# Side-chain substitutions in a nanobody against the RcoM 2 LytTR domain

The site considered here sets nonpolar side chains beside charged groups and exposed backbone. A binder must cover the former while offering the latter something in return for the water it displaces. The target is the HTH LytTR-type domain of RcoM 2, a heme-containing, CO-sensing transcriptional regulator from Paraburkholderia xenovorans.

Target sequence: IPVYRKSRVILIDLKDIVRFQGDGHYTTIVTKDERYLSNLSLADLELRLDSSVYLRVHRSHIVSLPYAVELVKLDESVNLVMDDAEQTQVPVSRSRTAQLKELLGV

Starting nanobody (VHH): QVQLVETGGGLVQTGGSLRLSCKASGRTSGLKDVGWFRQAPGKERDFVAKIEWFFGTTTYADSVKGRFTISRDNASNMVYLLMNNLKPEDTAVYYCAAMPPLRRSSTRPESYDYWGQGTQVTVSS

Co-folded model of the target and the binder:
């Protein structure tokens, strides 16, 4: 995945990426160690990524399923704990919960 | 449930080679890591090698680096351990183990829920 840093394009290996987070203007690519900015939208990324490994779980989030470490149940939805430095809880929209559980085998 | 069956153990002379096989069956989607551990008589179970199920990233114990190679065949759900330049201290029962989803990758045996019955490897001097 290309990222722009100081007028360069840096290629980030997909296996190092924990999750993608959109903020309306940019997508933040989160690895275990660092964060990168990308001009690709989450919709663009979703089209390019293998959805059996990288799942859009929320309008603002795509996650790498191998980096998921806990599923936190809520009344009508779930949060997913990711294995990044902050152990970020990512909201999972209700429409995506069944697909997430199927792909994780839970 | 995941079931693991090891094959390929046996007797081999020092300097020889052996390939262990592990067939994974059952609900194998979403597995985190699959690895090999070994246990010599009177000793604790030691990490040998592991492979991450999705990305194929390999990790080796220092004592086997450069001699052992772990690999996976996705189509058959087979995991292999190729052991070259075997030494008497490699003598042990070798176990295949699998880590369920929603866990951090680890080399610790307590992080693995599914275990095979083991296969004996004996390296004669």
């Amino acid at each position: 995945i290309p990222v722009y840093r100081k007028s360069r394009v840096i290629l980030i290996d997909l296996k190092d990426i924990v999750r993608f987070q959109g903020d309306g203007h940019y997508t933040t690519i989160v690895t275990k160690d660092e964060r990168y900015l990308s001009n690709l939208s989450l919709a663009d990324l979703e089209l390019r990524l293998d959805s059996s490994v990288y799942l859009r779980v929320h309008r603002s989030h795509i996650v790498s399923l191998p980096y998921a470490v806990e599923l936190v149940k809520l009344d009508e939805s779930v949060n997913l704990v990711m294995d990044d430095a902050e152990q970020t809880q990512v909201p999972v929209s209700r429409s995506r919960t069944a697909q997430l559980k199927e792909l994780l085998g839970v | 449930q995941v079931q693991l069956v090891e094959t390929g153990g046996g007797l081999v002379q020092t300097g020889g080679s052996l390939r262990l096989s592990c067939k994974a069956s059952g609900r194998t989607s979403g597995l985190k890591d699959v690895g090999w551990f070994r246990q010599a008589p009177g000793k604790e179970r030691d990490f040998v090698a592991k492979i991450e199920w999705f990305f194929g990233t390999t990790t080796y114990a220092d004592s086997v680096k450069g001699r052992f190679t772990i690999s996976r065949d996705n189509a058959s759900n087979m995991v292999y351990l190729l052991m070259n330049n075997l030494k008497p201290e490699d003598t042990a029962v070798y176990y295949c183990a699998a880590m369920p989803p929603l866990r951090r990758s680890s080399t610790r045996p307590e992080s693995y829920d599914y275990w095979g019955q083991g296969t004996q490897v004996t390296v004669s001097s």

All structures are computed, and every statement about binding is a prediction from a modeled interface, not a measurement. Numbering is sequential along each chain and follows no antibody scheme. Target residues are always identified as such; all others belong to the nanobody. Each variant is made from and compared with the reference, the best design up to that point.

## CDR1 and CDR2 around target P66

The first substitution is K32R in CDR1, where lysine hydrogen bonds to the backbone of target P66. It is predicted to boost binding, and the variant becomes the reference. Arginine keeps the hydrogen bond and also rests against the proline, probably because its flat guanidinium group offers a broader surface than an amine does.

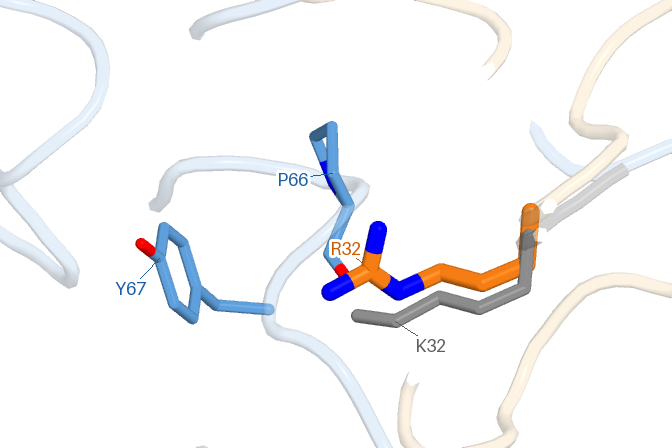
K32R near target P66 and Y67, with the old side chain in gray, the new one in orange and target residues in blue. In every panel, a dashed line is a polar contact in that particular model; the discussion ignores those that don't recur across predictions.

F54V shrinks a CDR2 side chain that lies against target V53 and P66. The predicted boost in binding is large, and V54 is carried forward. Valine reaches the same residues, so the contacts alone do not explain the gain. A compact side chain may fit this spot with less strain than a ring.

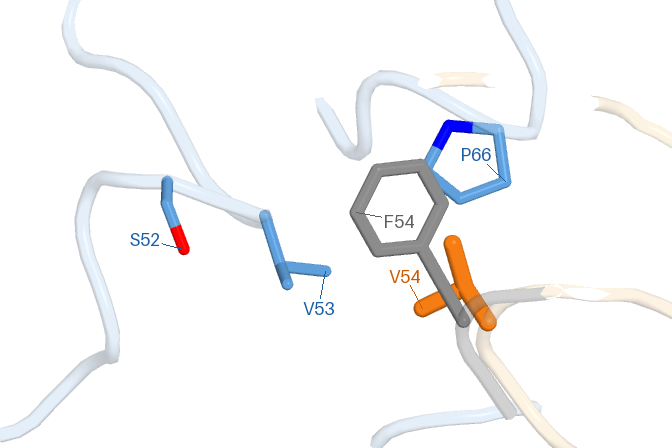
F54V beside target S52, V53 and P66.

## Across CDR2 and CDR3

V54F is next combined with P101L and R104S in CDR3. V54 contacts target V53 and P66, P101 meets target L104, and R104 lies against target V69 and D83, forming a salt bridge with D83 and a hydrogen bond with target Q87. Together the substitutions are predicted to diminish binding sharply. F54 and L101 keep their predecessors' partners, but S104 manages only a hydrogen bond to target D83, and R32 loses its packing against target P66. Undoing F54V probably contributes, though the shares cannot be separated.

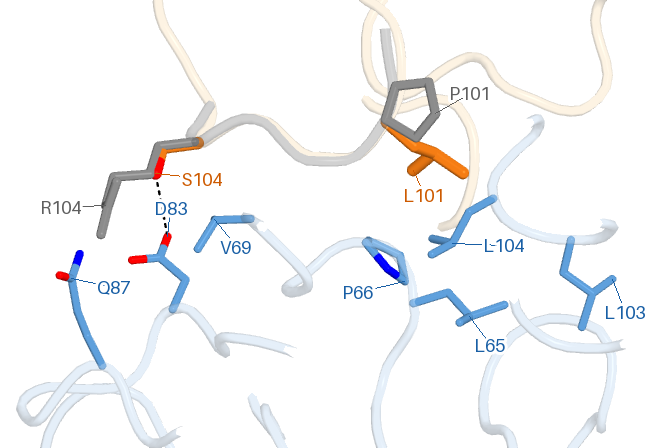
R104S and P101L, with target residues including V69, D83, Q87 and L104.

T57R lengthens a CDR2 residue that only grazes target K15. Predicted binding is essentially unchanged, so T57 stays. Arginine does lie along target K15, hydrogen bonds to its backbone and to target Y67, and forms a salt bridge with target D16. F55 also gains a backbone hydrogen bond to target K15. These polar interactions may only repay the cost of desolvating and ordering a flexible side chain.

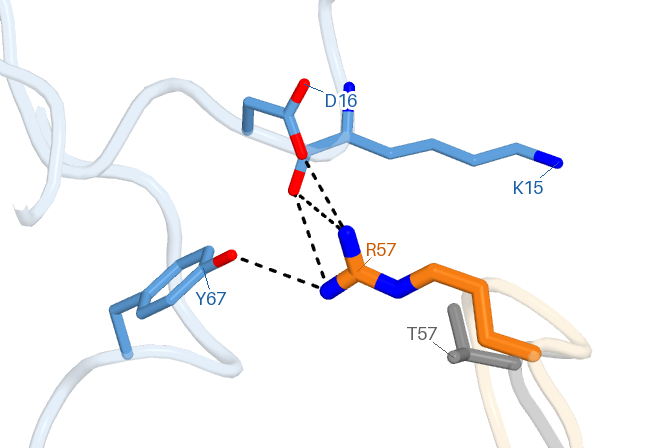
T57R with target K15, D16 and Y67.

Another variant joins V54Y, L102I and R104Y. V54 sits against target V53 and P66, L102 spans target A68, V69, E70 and L104, and R104 engages target V69, D83 and Q87. The model predicts greatly diminished binding. I102 no longer reaches target A68, and Y104 keeps arginine's neighbors without the salt bridge. Y54 preserves valine's contacts but restores a ring where phenylalanine was unfavorable, making it a plausible, though not isolated, cause.

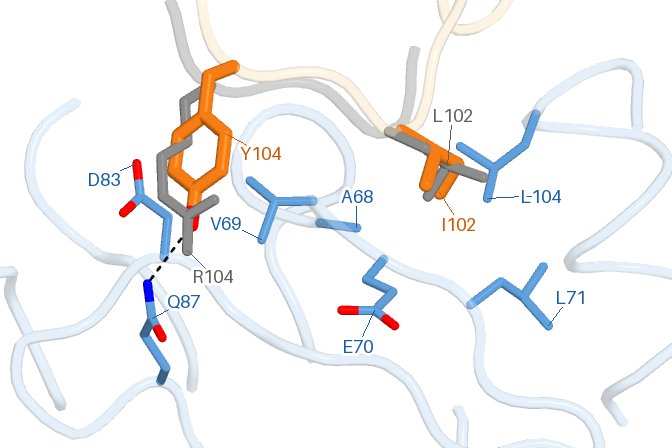
L102I and R104Y among target A68, V69, E70, L71, D83, Q87 and L104.

## CDR1 and its neighboring loops

S29M, at a CDR1 position with no lasting target contact, accompanies P101Y and R104S, which replace the proline against target L104 and the arginine paired with target D83. This combination is predicted to diminish binding. M29 brushes target L103, Y101 extends to target L65 and P66, and S104 hardly reaches target V69 and D83. R32 takes up a salt bridge with target D83 and L102 gains a backbone hydrogen bond to target A68, while R27 loses packing against target G105. The rearranged contacts apparently fail to make up for what is removed.

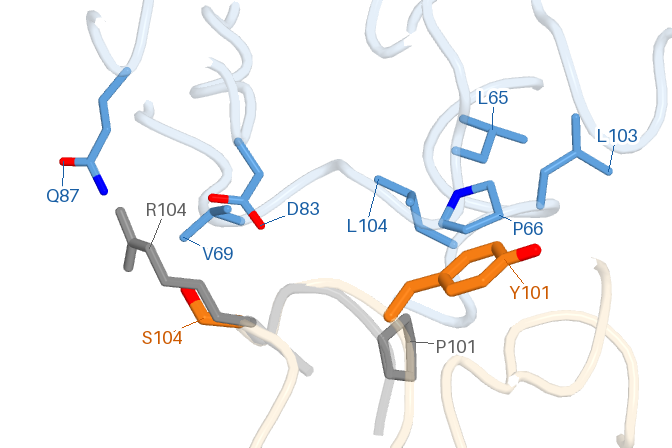
P101Y and R104S, with target residues including L65, P66, D83 and L104.

S29T, G30M and G56E alter positions that are largely out of contact; only G30 lightly touches target L103. A boost in binding is predicted, and all three enter the reference. M30 settles against target L65 and P66, and L102 now reaches target L71, while T29 and E56 make no persistent contact. Methionine covering nonpolar surface is an attractive explanation, but no variant tests it alone.

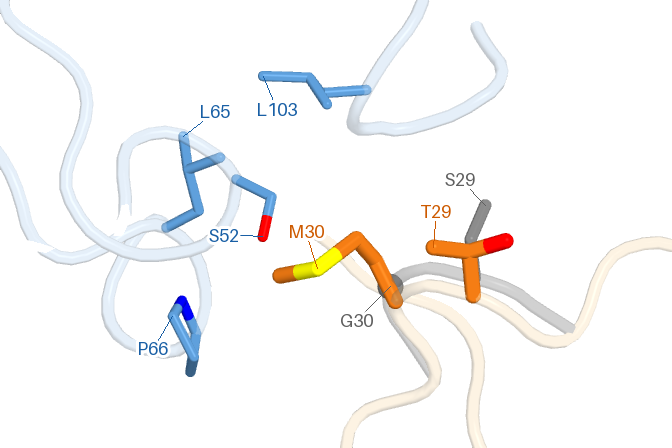
G30M and S29T near target S52, L65, P66 and L103.

## From CDR2 to CDR3 near target Y67

F55L, T57A and R103V are introduced together. F55 in CDR2 is surrounded by target K15, V53, Y54, P66 and Y67, whereas T57 skims target K15 and R103 skims target P66, A68 and V69. The variant is predicted to diminish binding substantially. L55 gains a backbone hydrogen bond to target K15 but loses target V53 and Y54. A57 makes no contact, V103 remains marginal, and L102 loses target V69. Leucine may be too small to span the patch that the ring covers, although the other substitutions could share the cost.

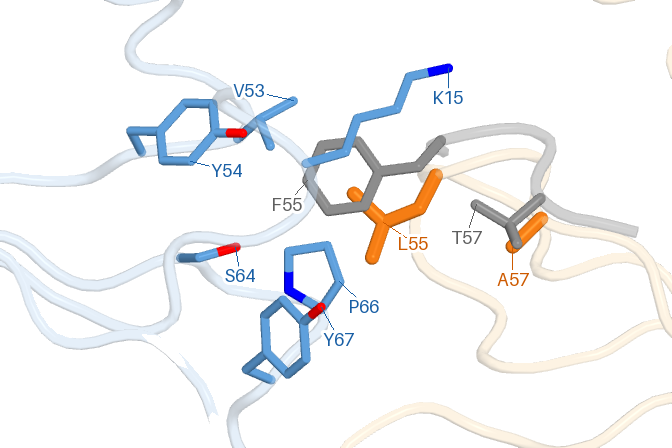
F55L and T57A, with target residues including K15, V53, Y54, P66 and Y67.

## The interface margins

S106G removes a CDR3 side chain that has no sustained contact with the target. It leaves predicted binding about the same and is not retained. Glycine makes no contact either, consistent with a position outside the interface.

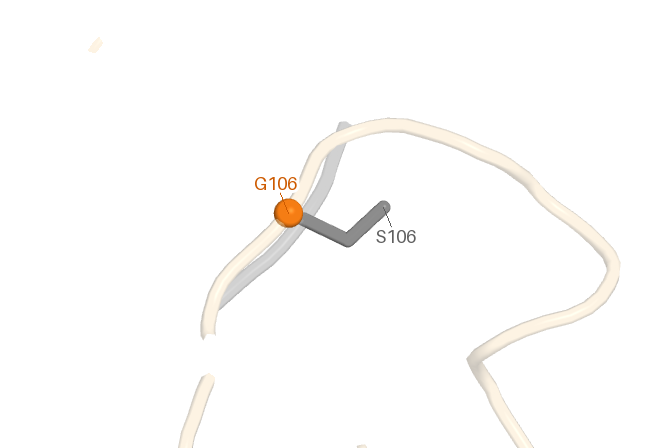
S106G, with no target residue near enough to be drawn.

R27V replaces the CDR1 arginine that hydrogen bonds to the backbone of target G105. No appreciable change in binding is predicted, and R27 remains. Valine only grazes that glycine, suggesting that the hydrogen bond is worth little, perhaps because water competes for it.

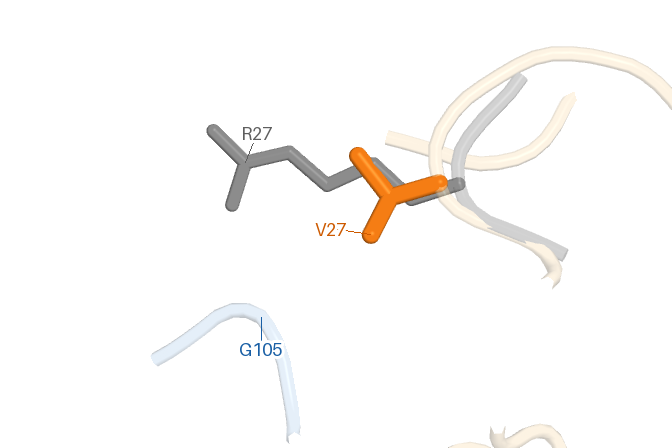
R27V beside target G105.

## CDR3 and CDR1 near the target's C-terminus and D83

P101Y is now made alone, replacing the proline against target L104. It is predicted to diminish binding. Tyrosine keeps that contact and adds target L65 and P66, but M30 loses those same residues and shifts to target G105, while R27 loses its hydrogen bond. The ring seems to compete with methionine for one surface.

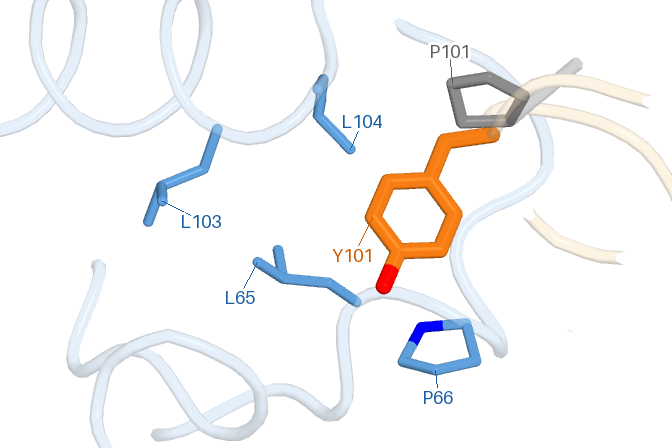
P101Y with target L65, P66, L103 and L104.

R104Y on its own exchanges the arginine that contacts target D83, forms a salt bridge with it and hydrogen bonds to target Q87. Predicted binding holds roughly steady, and the reference keeps R104. Tyrosine lies against target V69 and D83 and still bonds to target Q87, although M30 loses target P66. Ring packing may offset the missing salt bridge. This also suggests that R104Y was not the main liability when combined with V54Y and L102I.

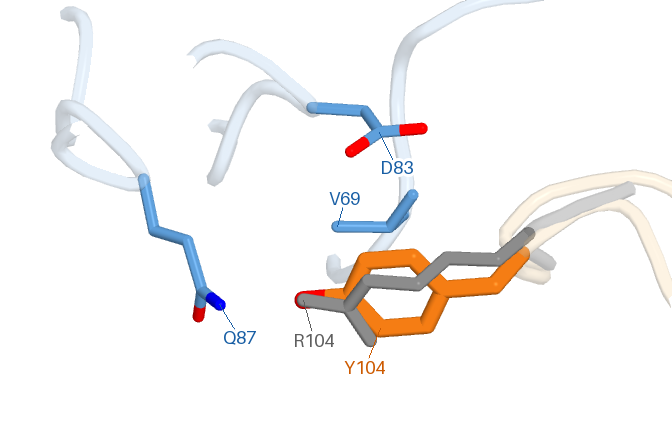
R104Y with target V69, D83 and Q87.

R27G deletes the side chain that bonds to target G105. The effect on predicted binding is negligible, and the substitution is not adopted. Glycine makes no stable contact, and F55 loses target Y67. As with valine, the arginine appears dispensable.

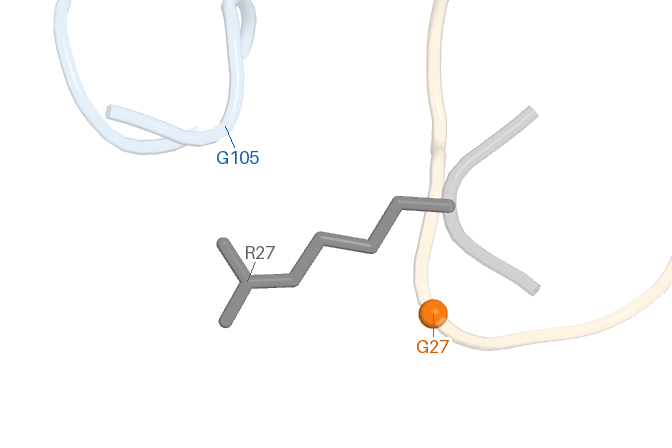
R27G near target G105.

## CDR3 against the target strand V69–L71

P101V puts a small branched residue in place of the proline touching target L104. Diminished binding is predicted. Valine keeps the contact, but L102 loses target L71, M30 loses target P66 and R27 loses its hydrogen bond. Since both valine and tyrosine are unfavorable, proline's restricted backbone probably helps shape CDR3.

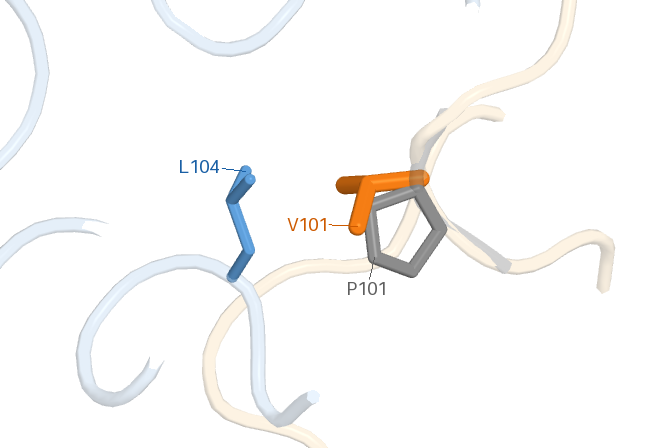
P101V beside target L104.

L102V shortens the leucine lying across target A68, V69, E70, L71 and L104. This is predicted to diminish binding. Valine loses target A68, and both R104 packing against target D83 and M30 packing against target P66 disappear, although R103 gains a backbone hydrogen bond to target A68. Leucine's greater reach and later branch point likely fill the site better.

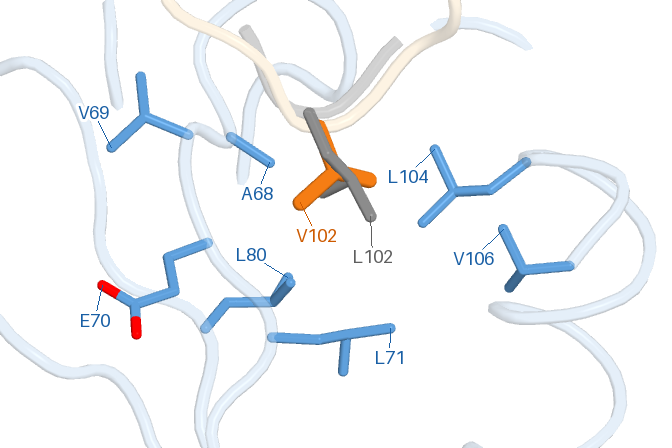
L102V, with target residues including A68, V69, E70, L71 and L104.

R32Y, T57Q and L102I change all three CDRs. R32 contacts target P66 and bonds to its backbone, T57 grazes target K15, and L102 covers target A68 through L71 and L104. The variant is predicted to diminish binding severely. It cannot be placed on the target with confidence, so new contacts cannot be described, nor the loss assigned to one substitution.

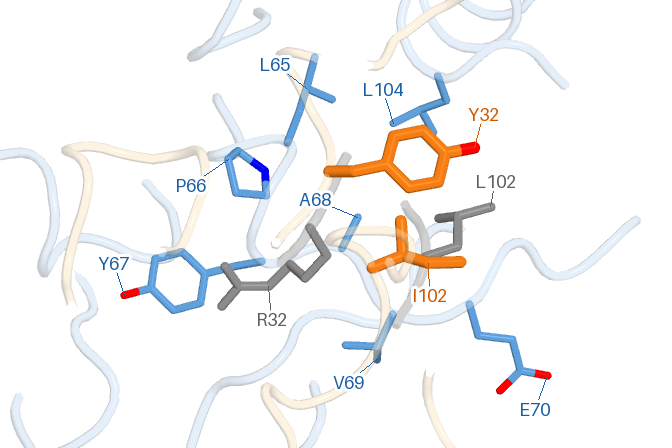
L102I and R32Y laid onto the earlier design's pose, with target residues including P66, Y67, A68, V69 and L104.

## The complete interface

The best design carries S29T, G30M, K32R, F54V and G56E. Its modeled interface is confident, and it is predicted to bind far better than the starting nanobody.

Final sequence: QVQLVETGGGLVQTGGSLRLSCKASGRTTMLRDVGWFRQAPGKERDFVAKIEWVFETTTYADSVKGRFTISRDNASNMVYLLMNNLKPEDTAVYYCAAMPPLRRSSTRPESYDYWGQGTQVTVSS

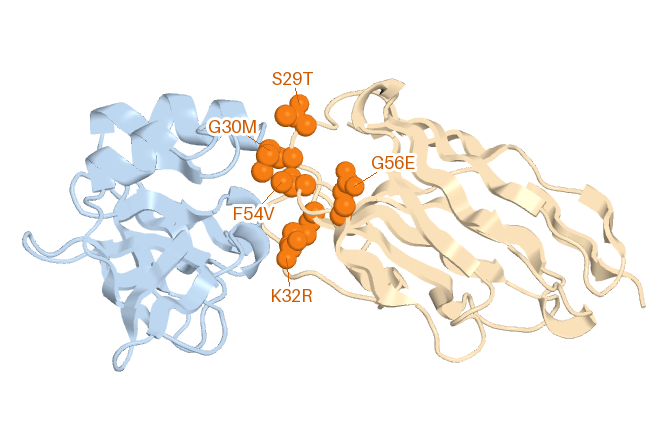
The final complex, with the target in pale blue, the binder in pale orange and side chains that differ from the start as orange spheres.

Around target P66, the predictions favor close-fitting side chains: arginine at 32 for both packing and a backbone hydrogen bond, and compact valine at 54. Methionine at 30 and phenylalanine at 55 also appear to suit this patch, though their support comes from combined substitutions. In CDR3, they favor proline at 101 against target L104 and leucine at 102 along target A68 through L71. Position 104 accepts arginine or tyrosine, both long enough to lie against target D83 and bond to target Q87.

The predictions argue against aromatic rings at 54, replacing P101 and shortening L102, and less directly against serine at 104. The single substitutions tried at 27, 57 and 106 offer no predicted gain, even when they add polar contacts.